Binder side chains at the surface of a DUF2829 protein

An isoleucine projects from a loop of the target, a DUF2829 domain-containing protein from Morganellaceae, close to a patch of aromatic and charged residues. A helical minibinder of 84 residues gathers around it.

Target: MSEMNKPEVTETENKTPEHERALNPNQYKCNHVVAPENSCPWAIIQVYLGNQARRGDWDSPNEYIRLIPESTANSEGSLIYIEKCDKHGHWLPWQPTPEDIMGSDWSLLELMVFDITLGTGKYKDNSGVTGWGYYGIDNDLLSPFGTLNVIKNKTDIAKTTVFYWNERGGYNPPLFIFGVFSRESSESYQKVQELFKSKNLYITVDDITYNLGTPSSIGIDGDSSWYEGTEAQKLGAIMKQTGKTKRFYCIWR

Starting binder: MTPEEEMKELAKEFIELLIKASKGRNAPEAKKFASFPPDEAHFRIRHAVRMSYARAEEGLVTEEQVQQLLSVLQRFGKALEASK

The two are predicted to dock like this:
């Protein structure tokens, strides 16, 4: 039993009792577990790895599961656990149903979270076009406005270039424009295109979720998704609160 | 040629430059461009030029390619104004 009793770094390391580290999420990570993809065990493993998961059967975009933040667990003095967001945006300890456990429609959440300090700008031409939100492109046609700080990115999006409400004046309907770059490979480009084109975009800000659907059109550059309609207009009204910093949760499903 | 005919030719020039600059990645979306009315086409060209500046910042296109796209936008805008 030469290897069991004394780790190679015996003396140097204080042996912390396991109960004192009960809140270490790394104890749940395992590279050897094989579970059917999209099964509940697979989804739970993904959650232990720091991802977010959901049932296809859950109707609300707010409904997904995650591991509680370690800071929350420490401040409450409790064991870590999996929590579920309900359809109203409230986080509760997850109570899995038998149907959840036996479900085969589990998937990872395509999620992006960022903080935007909302700005505004006018196009430098005489078009009368005004934008609100975040425009991060330094160019001769429209000066940048706002700021964007990425908090979490569980997508193949490499960079968000613009995230703004655009009122074009005249006969053209106003638009919400979400511009991104993929990672450099053709595969990443296709994944980002599929993300926007084939899934509904739900944006939550100020605890209200806006279902933008699929894009009304794609910019001819291929890197921007354009959204119009009533839900986009409601989001646009939020975007006009210039100077405020707001957290946006973007969920594709 | 009329301003409308000129805009159609400029749109074709823009599409070819844009597809070349993107190494073909956006060809499906760029080919849909021919169906847009002139004001919508102008707005979309303008947006694509702005996005090309971001691509140049990342080293994905050259500054010469951005200037070529901008030149077409400026000529398109002149033709659009002349058509009114």

Every structure and outcome here is computed, and no binding has been measured. Each trial swaps residues in the template, the best binder so far. At the start, the binder's first three helices meet at target Ile220, and helix 3 makes most of the other contacts. Every residue numbered above 100 is the target's, and the rest are the binder's.

Trial 1 pairs F43L and E58Q on helix 3. Phe43 rests against the target's Tyr123, Val129, Arg168 and Trp226, while Glu58 forms a salt bridge with Lys159 and touches Phe181. The swaps are predicted to weaken binding greatly. Leu43 meets Tyr171 instead, Gln58 keeps only Phe181, and the binder's Glu40 loses its salt bridge to Arg168. Lost aromatic packing and lost charge pairing may both contribute.

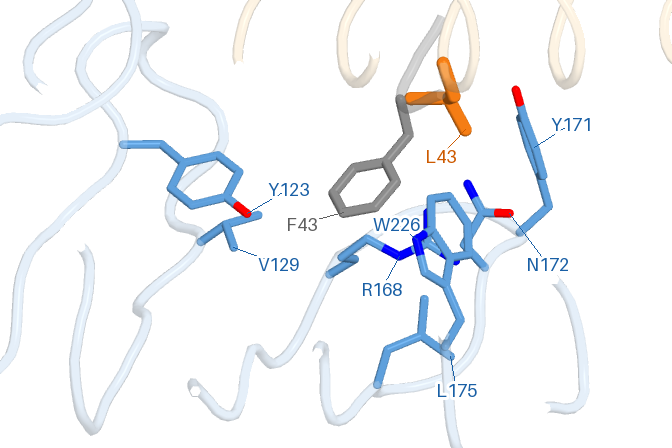
F43L, with the old side chain gray, the new one orange, and target residues including Tyr123, Arg168, Tyr171 and Trp226 blue. Each close-up shows one of several predicted models, with close polar atoms joined by dashes; the text counts only contacts that most of the models share.

Trial 2, E29M, replaces a helix 2 glutamate that pairs with target Lys197 and lies against Ile218. Versus the template, the variant is expected to be a far weaker binder. Methionine still reaches Ile218 but carries no charge, which suggests that the salt bridge is the valuable contact.

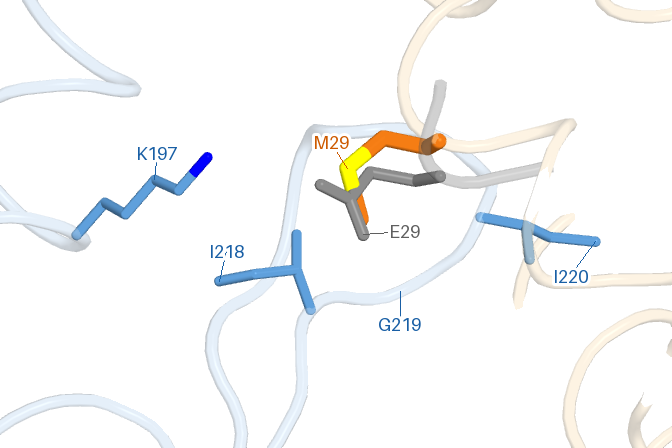
E29M beside target Lys197, Ile218, Gly219 and Ile220.

Trial 3 makes N26K on helix 2, where Asn26 hydrogen-bonds to the backbone of target Ile220 and touches Asp221. Modelled association is strongly disfavored. Lysine only grazes Tyr189, and the binder's Arg25 loses its backbone hydrogen bond to that tyrosine, although Lys23 gains a salt bridge to Glu184. The short amide probably fits the loop backbone as a long, charged chain cannot.

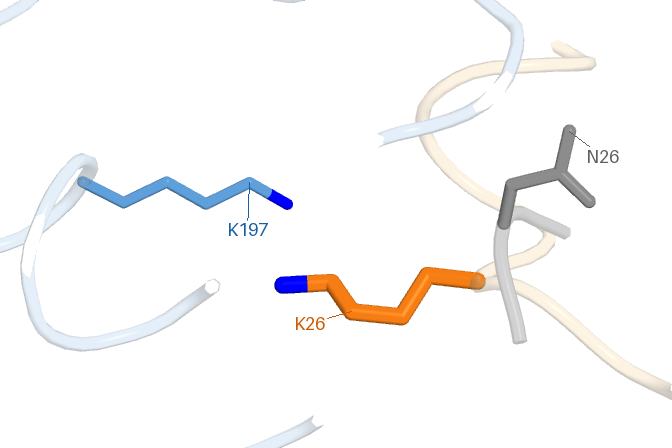
N26K and target Lys197, with the old binder laid onto the new pose.

Trial 4, R44I, removes a helix 3 arginine that hydrogen-bonds to target Ser217 and the Ile218 backbone while leaning on Trp226. The swap sharply weakens predicted binding. The variant cannot be placed reliably, so its contacts are unknown, but isoleucine's lack of reach and of hydrogen-bond donors is a plausible cause.

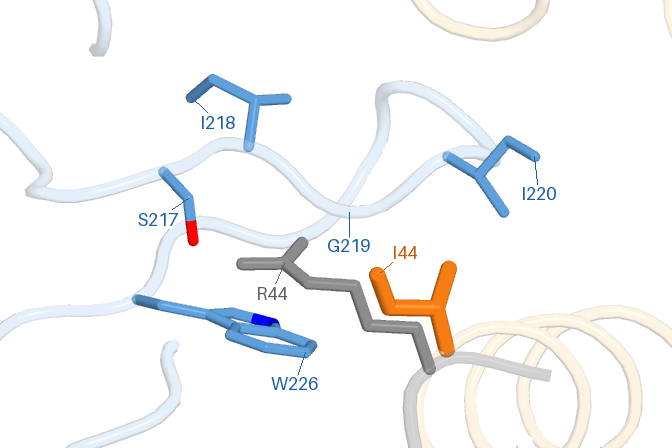
R44I with target Ser217, Ile218, Ile220 and Trp226.

Trial 5 combines F43W and R46K. Phe43 sits among target Tyr123, Val129, Arg168 and Trp226, and Arg46 touches Tyr123 and pairs with Asp125. The variant is predicted to be the stronger binder, and it becomes the template. Trp43 contacts Asn166, Arg168 and Trp226, Lys46 preserves the salt bridge, and the binder's His47 now meets Ile177. The broader ring may cover this patch better, though neither swap can be credited alone.

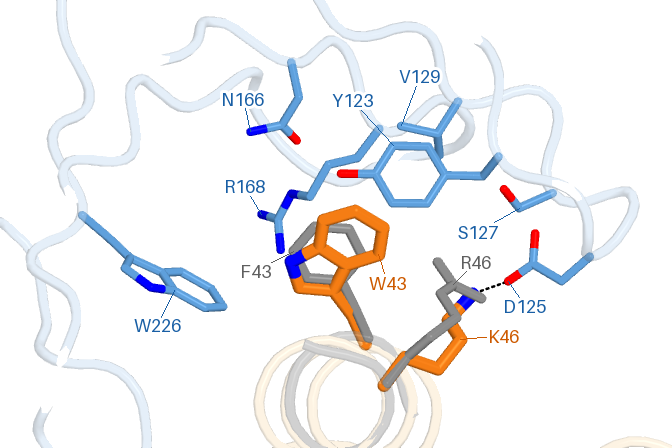
F43W and R46K among target Tyr123, Asp125, Asn166, Arg168 and Trp226.

Trial 6, V49Y, enlarges a helix 3 valine that touches target Leu141. Computed association is disfavored relative to the template. Tyr49 keeps that contact and Lys46 joins it, but the binder's Phe14 leaves Ile220 and Tyr53 loses its hydrogen bond to Asp140. The added bulk may shift the binder on its site.

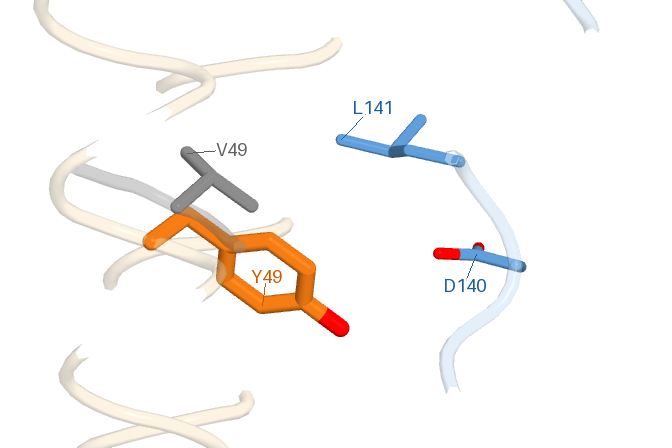
V49Y next to target Asp140 and Leu141.

Trial 7 makes F14W on helix 1, where Phe14 lies against target Ile220. The swap is predicted to weaken binding severely. No dependable arrangement of the complex emerges, so contacts cannot explain the result; the larger ring may simply not fit.

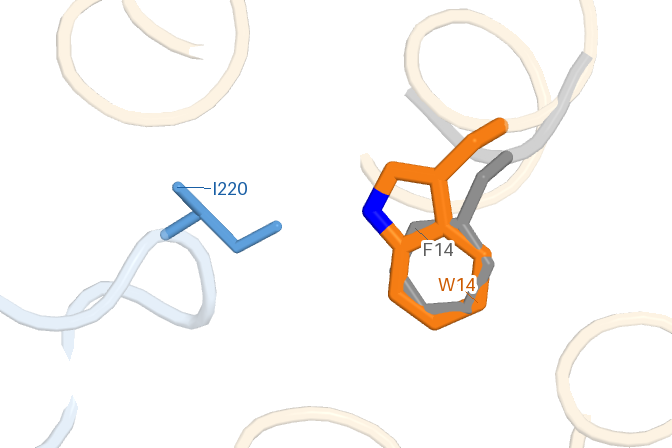
F14W and target Ile220.

Trial 8, H47Q, alters a helix 3 histidine that contacts target Ile177 and Trp226 and hydrogen-bonds to Ser224. The variant is expected to bind much more weakly than the template. Gln47 retains Trp226 and bonds to Tyr164, but gives up Ile177 and Ser224. New bonds from the binder's Asn26 and Arg55 to the Asp221 backbone do not appear to compensate. A flexible, polar amide probably suits this partly nonpolar spot poorly.

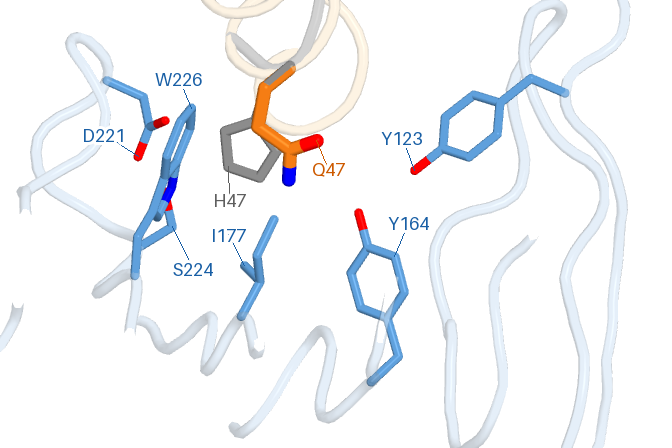
H47Q among target Tyr164, Ile177, Ser224 and Trp226.

Trial 9 makes Y53H farther along helix 3, where Tyr53 lies over target Asn139 and Asp140 and hydrogen-bonds to the latter. Predicted association is heavily disfavored. His53 holds no lasting contact, and the binder's His47 and Val49 slip off Ile177 and Leu141, respectively. Histidine seems too short to engage this loop.

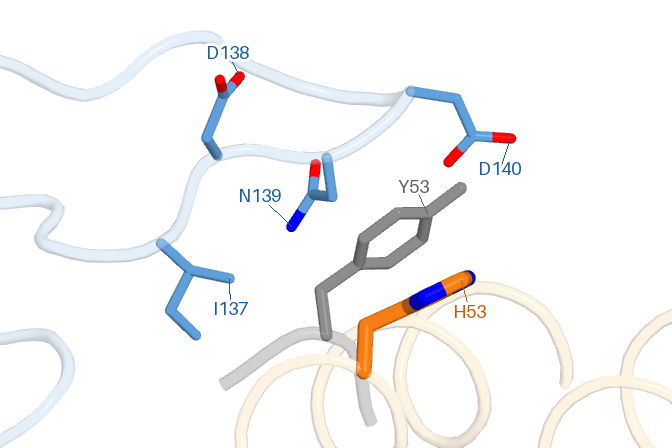
Y53H beside target Ile137, Asp138, Asn139 and Asp140.

Trial 10, I45Y, changes a helix 3 residue that only brushes target Ile220. The swap greatly weakens modelled binding. Tyr45 makes fuller contact with Ile220, and the binder's Arg55 gains a hydrogen bond to the Asp221 backbone. These gains do not explain the outcome, though crowding is a possibility.

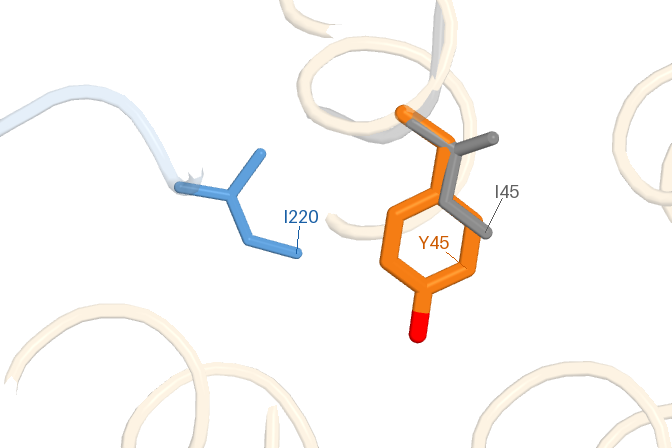
I45Y and target Ile220.

Trial 11 joins E40N on helix 3 with L60Y in the following loop. Glu40 pairs with target Arg168, and Leu60 touches Glu184. Versus the template, this is predicted to be a far weaker binder. Asn40 merely skims Asn172, while Tyr60 contacts both Phe181 and Glu184. Elsewhere, the binder's Arg50 loses its packing against Tyr135, and Met51 leaves Asp223. The missing salt bridge is a likely cost, but the swaps are not tested separately.

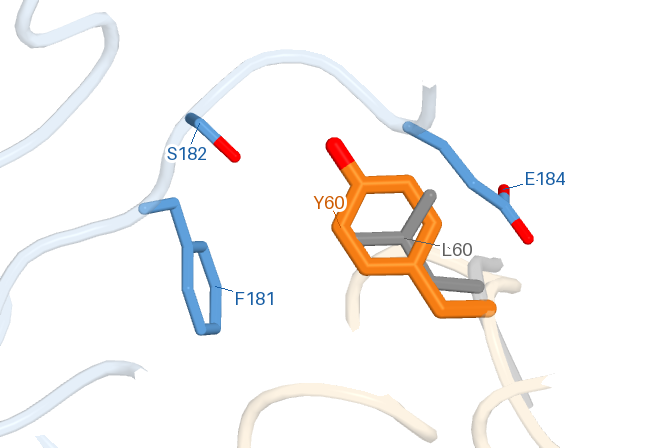
L60Y with target Phe181, Ser182 and Glu184.

Trial 12, R50G, removes a helix 3 side chain that lies among target Tyr123, Tyr135, Asn139 and Leu141 and hydrogen-bonds to Tyr135. Computed association is favored, and the swap enters the template. Gly50 makes only glancing contacts, while Leu73 on the binder's helix 4 now reaches Leu141. Although glycine usually destabilizes a helix, accommodating a bulky, charged arginine here may cost more than its contacts return.

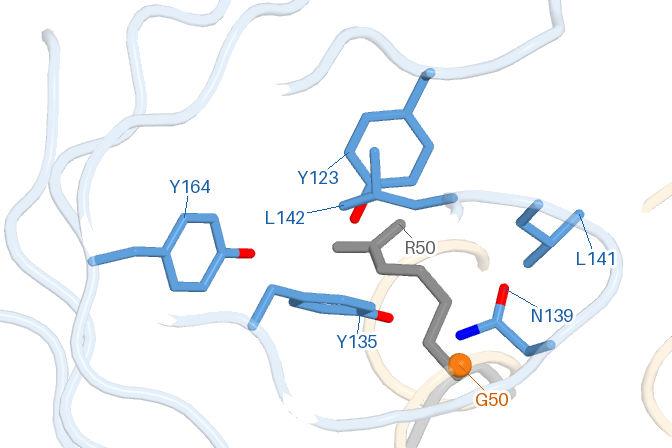
R50G among target Tyr123, Tyr135, Asn139 and Leu141.

Trial 13 makes H47L; in the current template, His47 rests against target Ile177 and Trp226 without bonding to Ser224. The swap leaves predicted binding about unchanged, so histidine stays. Leucine keeps the same partners. Set beside glutamine, albeit on a different template, this suggests that packing matters more here than hydrogen bonding.

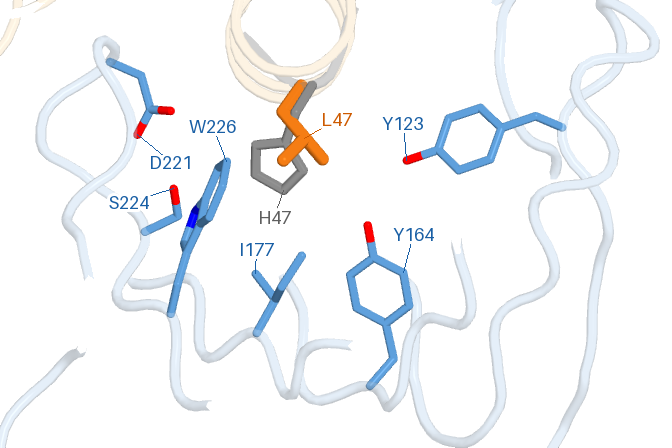
H47L among target Tyr164, Ile177, Ser224 and Trp226.

Trial 14 combines G50S and E57S on helix 3. Gly50 lightly touches target Tyr135, Ile137, Asn139 and Leu141, and Glu57 has no consistent partner. The variant is expected to bind about equally well and is not carried forward. Ser50 hydrogen-bonds to Tyr135, the binder's Glu40 bonds to Asn172, and Ser57 remains unengaged. Position 50 appears to accept another small residue, with no evident net gain from the added bonds.

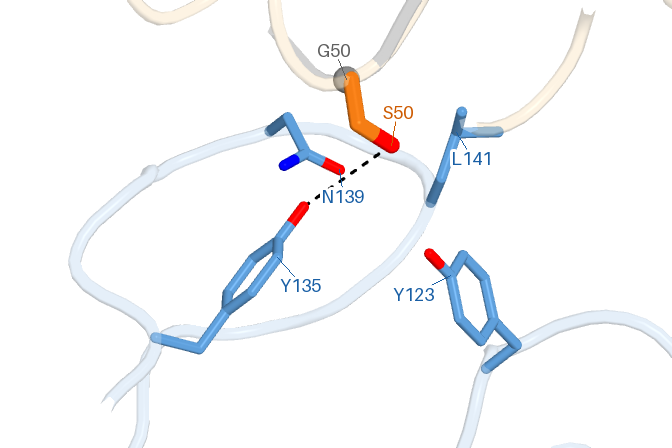
G50S with target Tyr123, Tyr135, Asn139 and Leu141.

Trial 15, F33L, trims a helix 2 residue that lies against target Ile220. The swap strengthens predicted binding and joins the template. Leu33 keeps the contact, while the binder's Glu29 now touches Ile220 and Gly222, and Asn26 adds a hydrogen bond to the Asp221 backbone. The smaller side chain probably lets helix 2 settle closer to the loop.

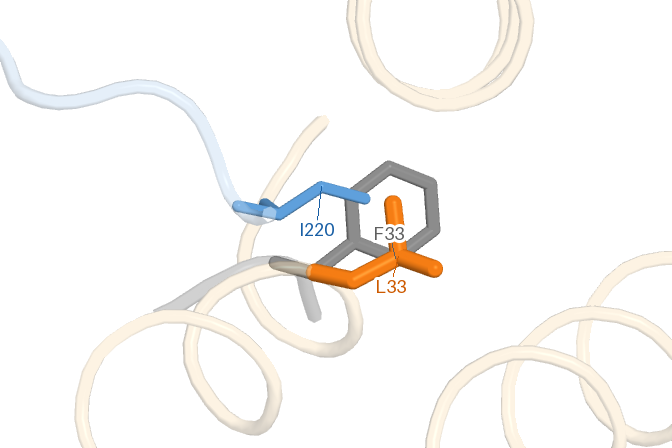
F33L and target Ile220.

Trial 16 makes R55K on helix 3, where Arg55 forms a salt bridge with target Asp223. Modelled association is on par with the template, which is retained. Lys55 keeps the bridge and touches Phe181, and the binder's His47 trades a hydrogen bond with Asp221 for one with Ser224. Either positive side chain seems to serve.

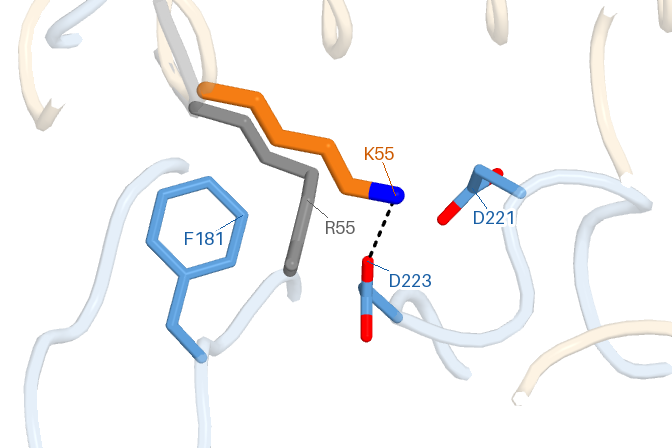
R55K beside target Phe181, Asp221 and Asp223.

The best design of the series carries F33L, F43W, R46K and R50G. It is predicted to bind far better than the start, and its interface is modelled with confidence.

Final binder: MTPEEEMKELAKEFIELLIKASKGRNAPEAKKLASFPPDEAHWRIKHAVGMSYARAEEGLVTEEQVQQLLSVLQRFGKALEASK

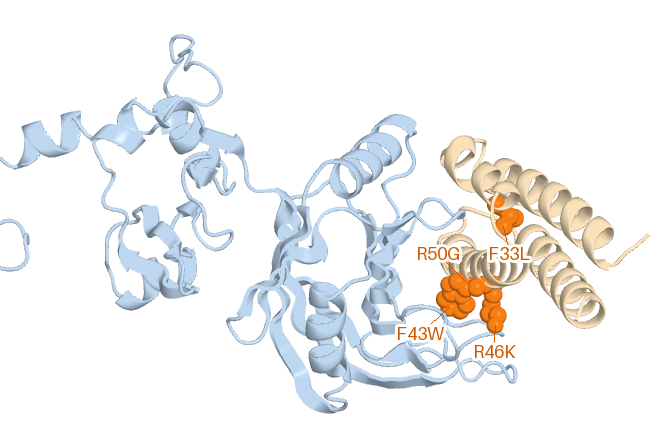
The whole final complex, with the target pale blue, the binder pale orange, and side chains that differ from the start as orange spheres.

The predictions favor a binder that surrounds target Ile220 with closely fitted nonpolar side chains: Phe14, Leu18, Leu33 and Ala48. Along the same stretch of target, they favor hydrogen bonds from Asn26 and Arg44 to the backbone, and a salt bridge from Glu29 to Lys197. Helix 3 does best with a ring or leucine at 47, a small residue at 50, tyrosine at 53 and, judging from paired swaps, a large aromatic at 43. The best design also matches the target's charges, with glutamates at 40 and 58 facing Arg168 and Lys159, and positive residues at 46 and 55 facing Asp125 and Asp223.

The predictions disfavor larger aromatics at 14, 45 and 49, a shorter ring at 53, glutamine at 47, and swaps that remove a salt bridge or the backbone bonds of Asn26 and Arg44. On this surface they reward side chains of fitting size and charge more than added contact alone.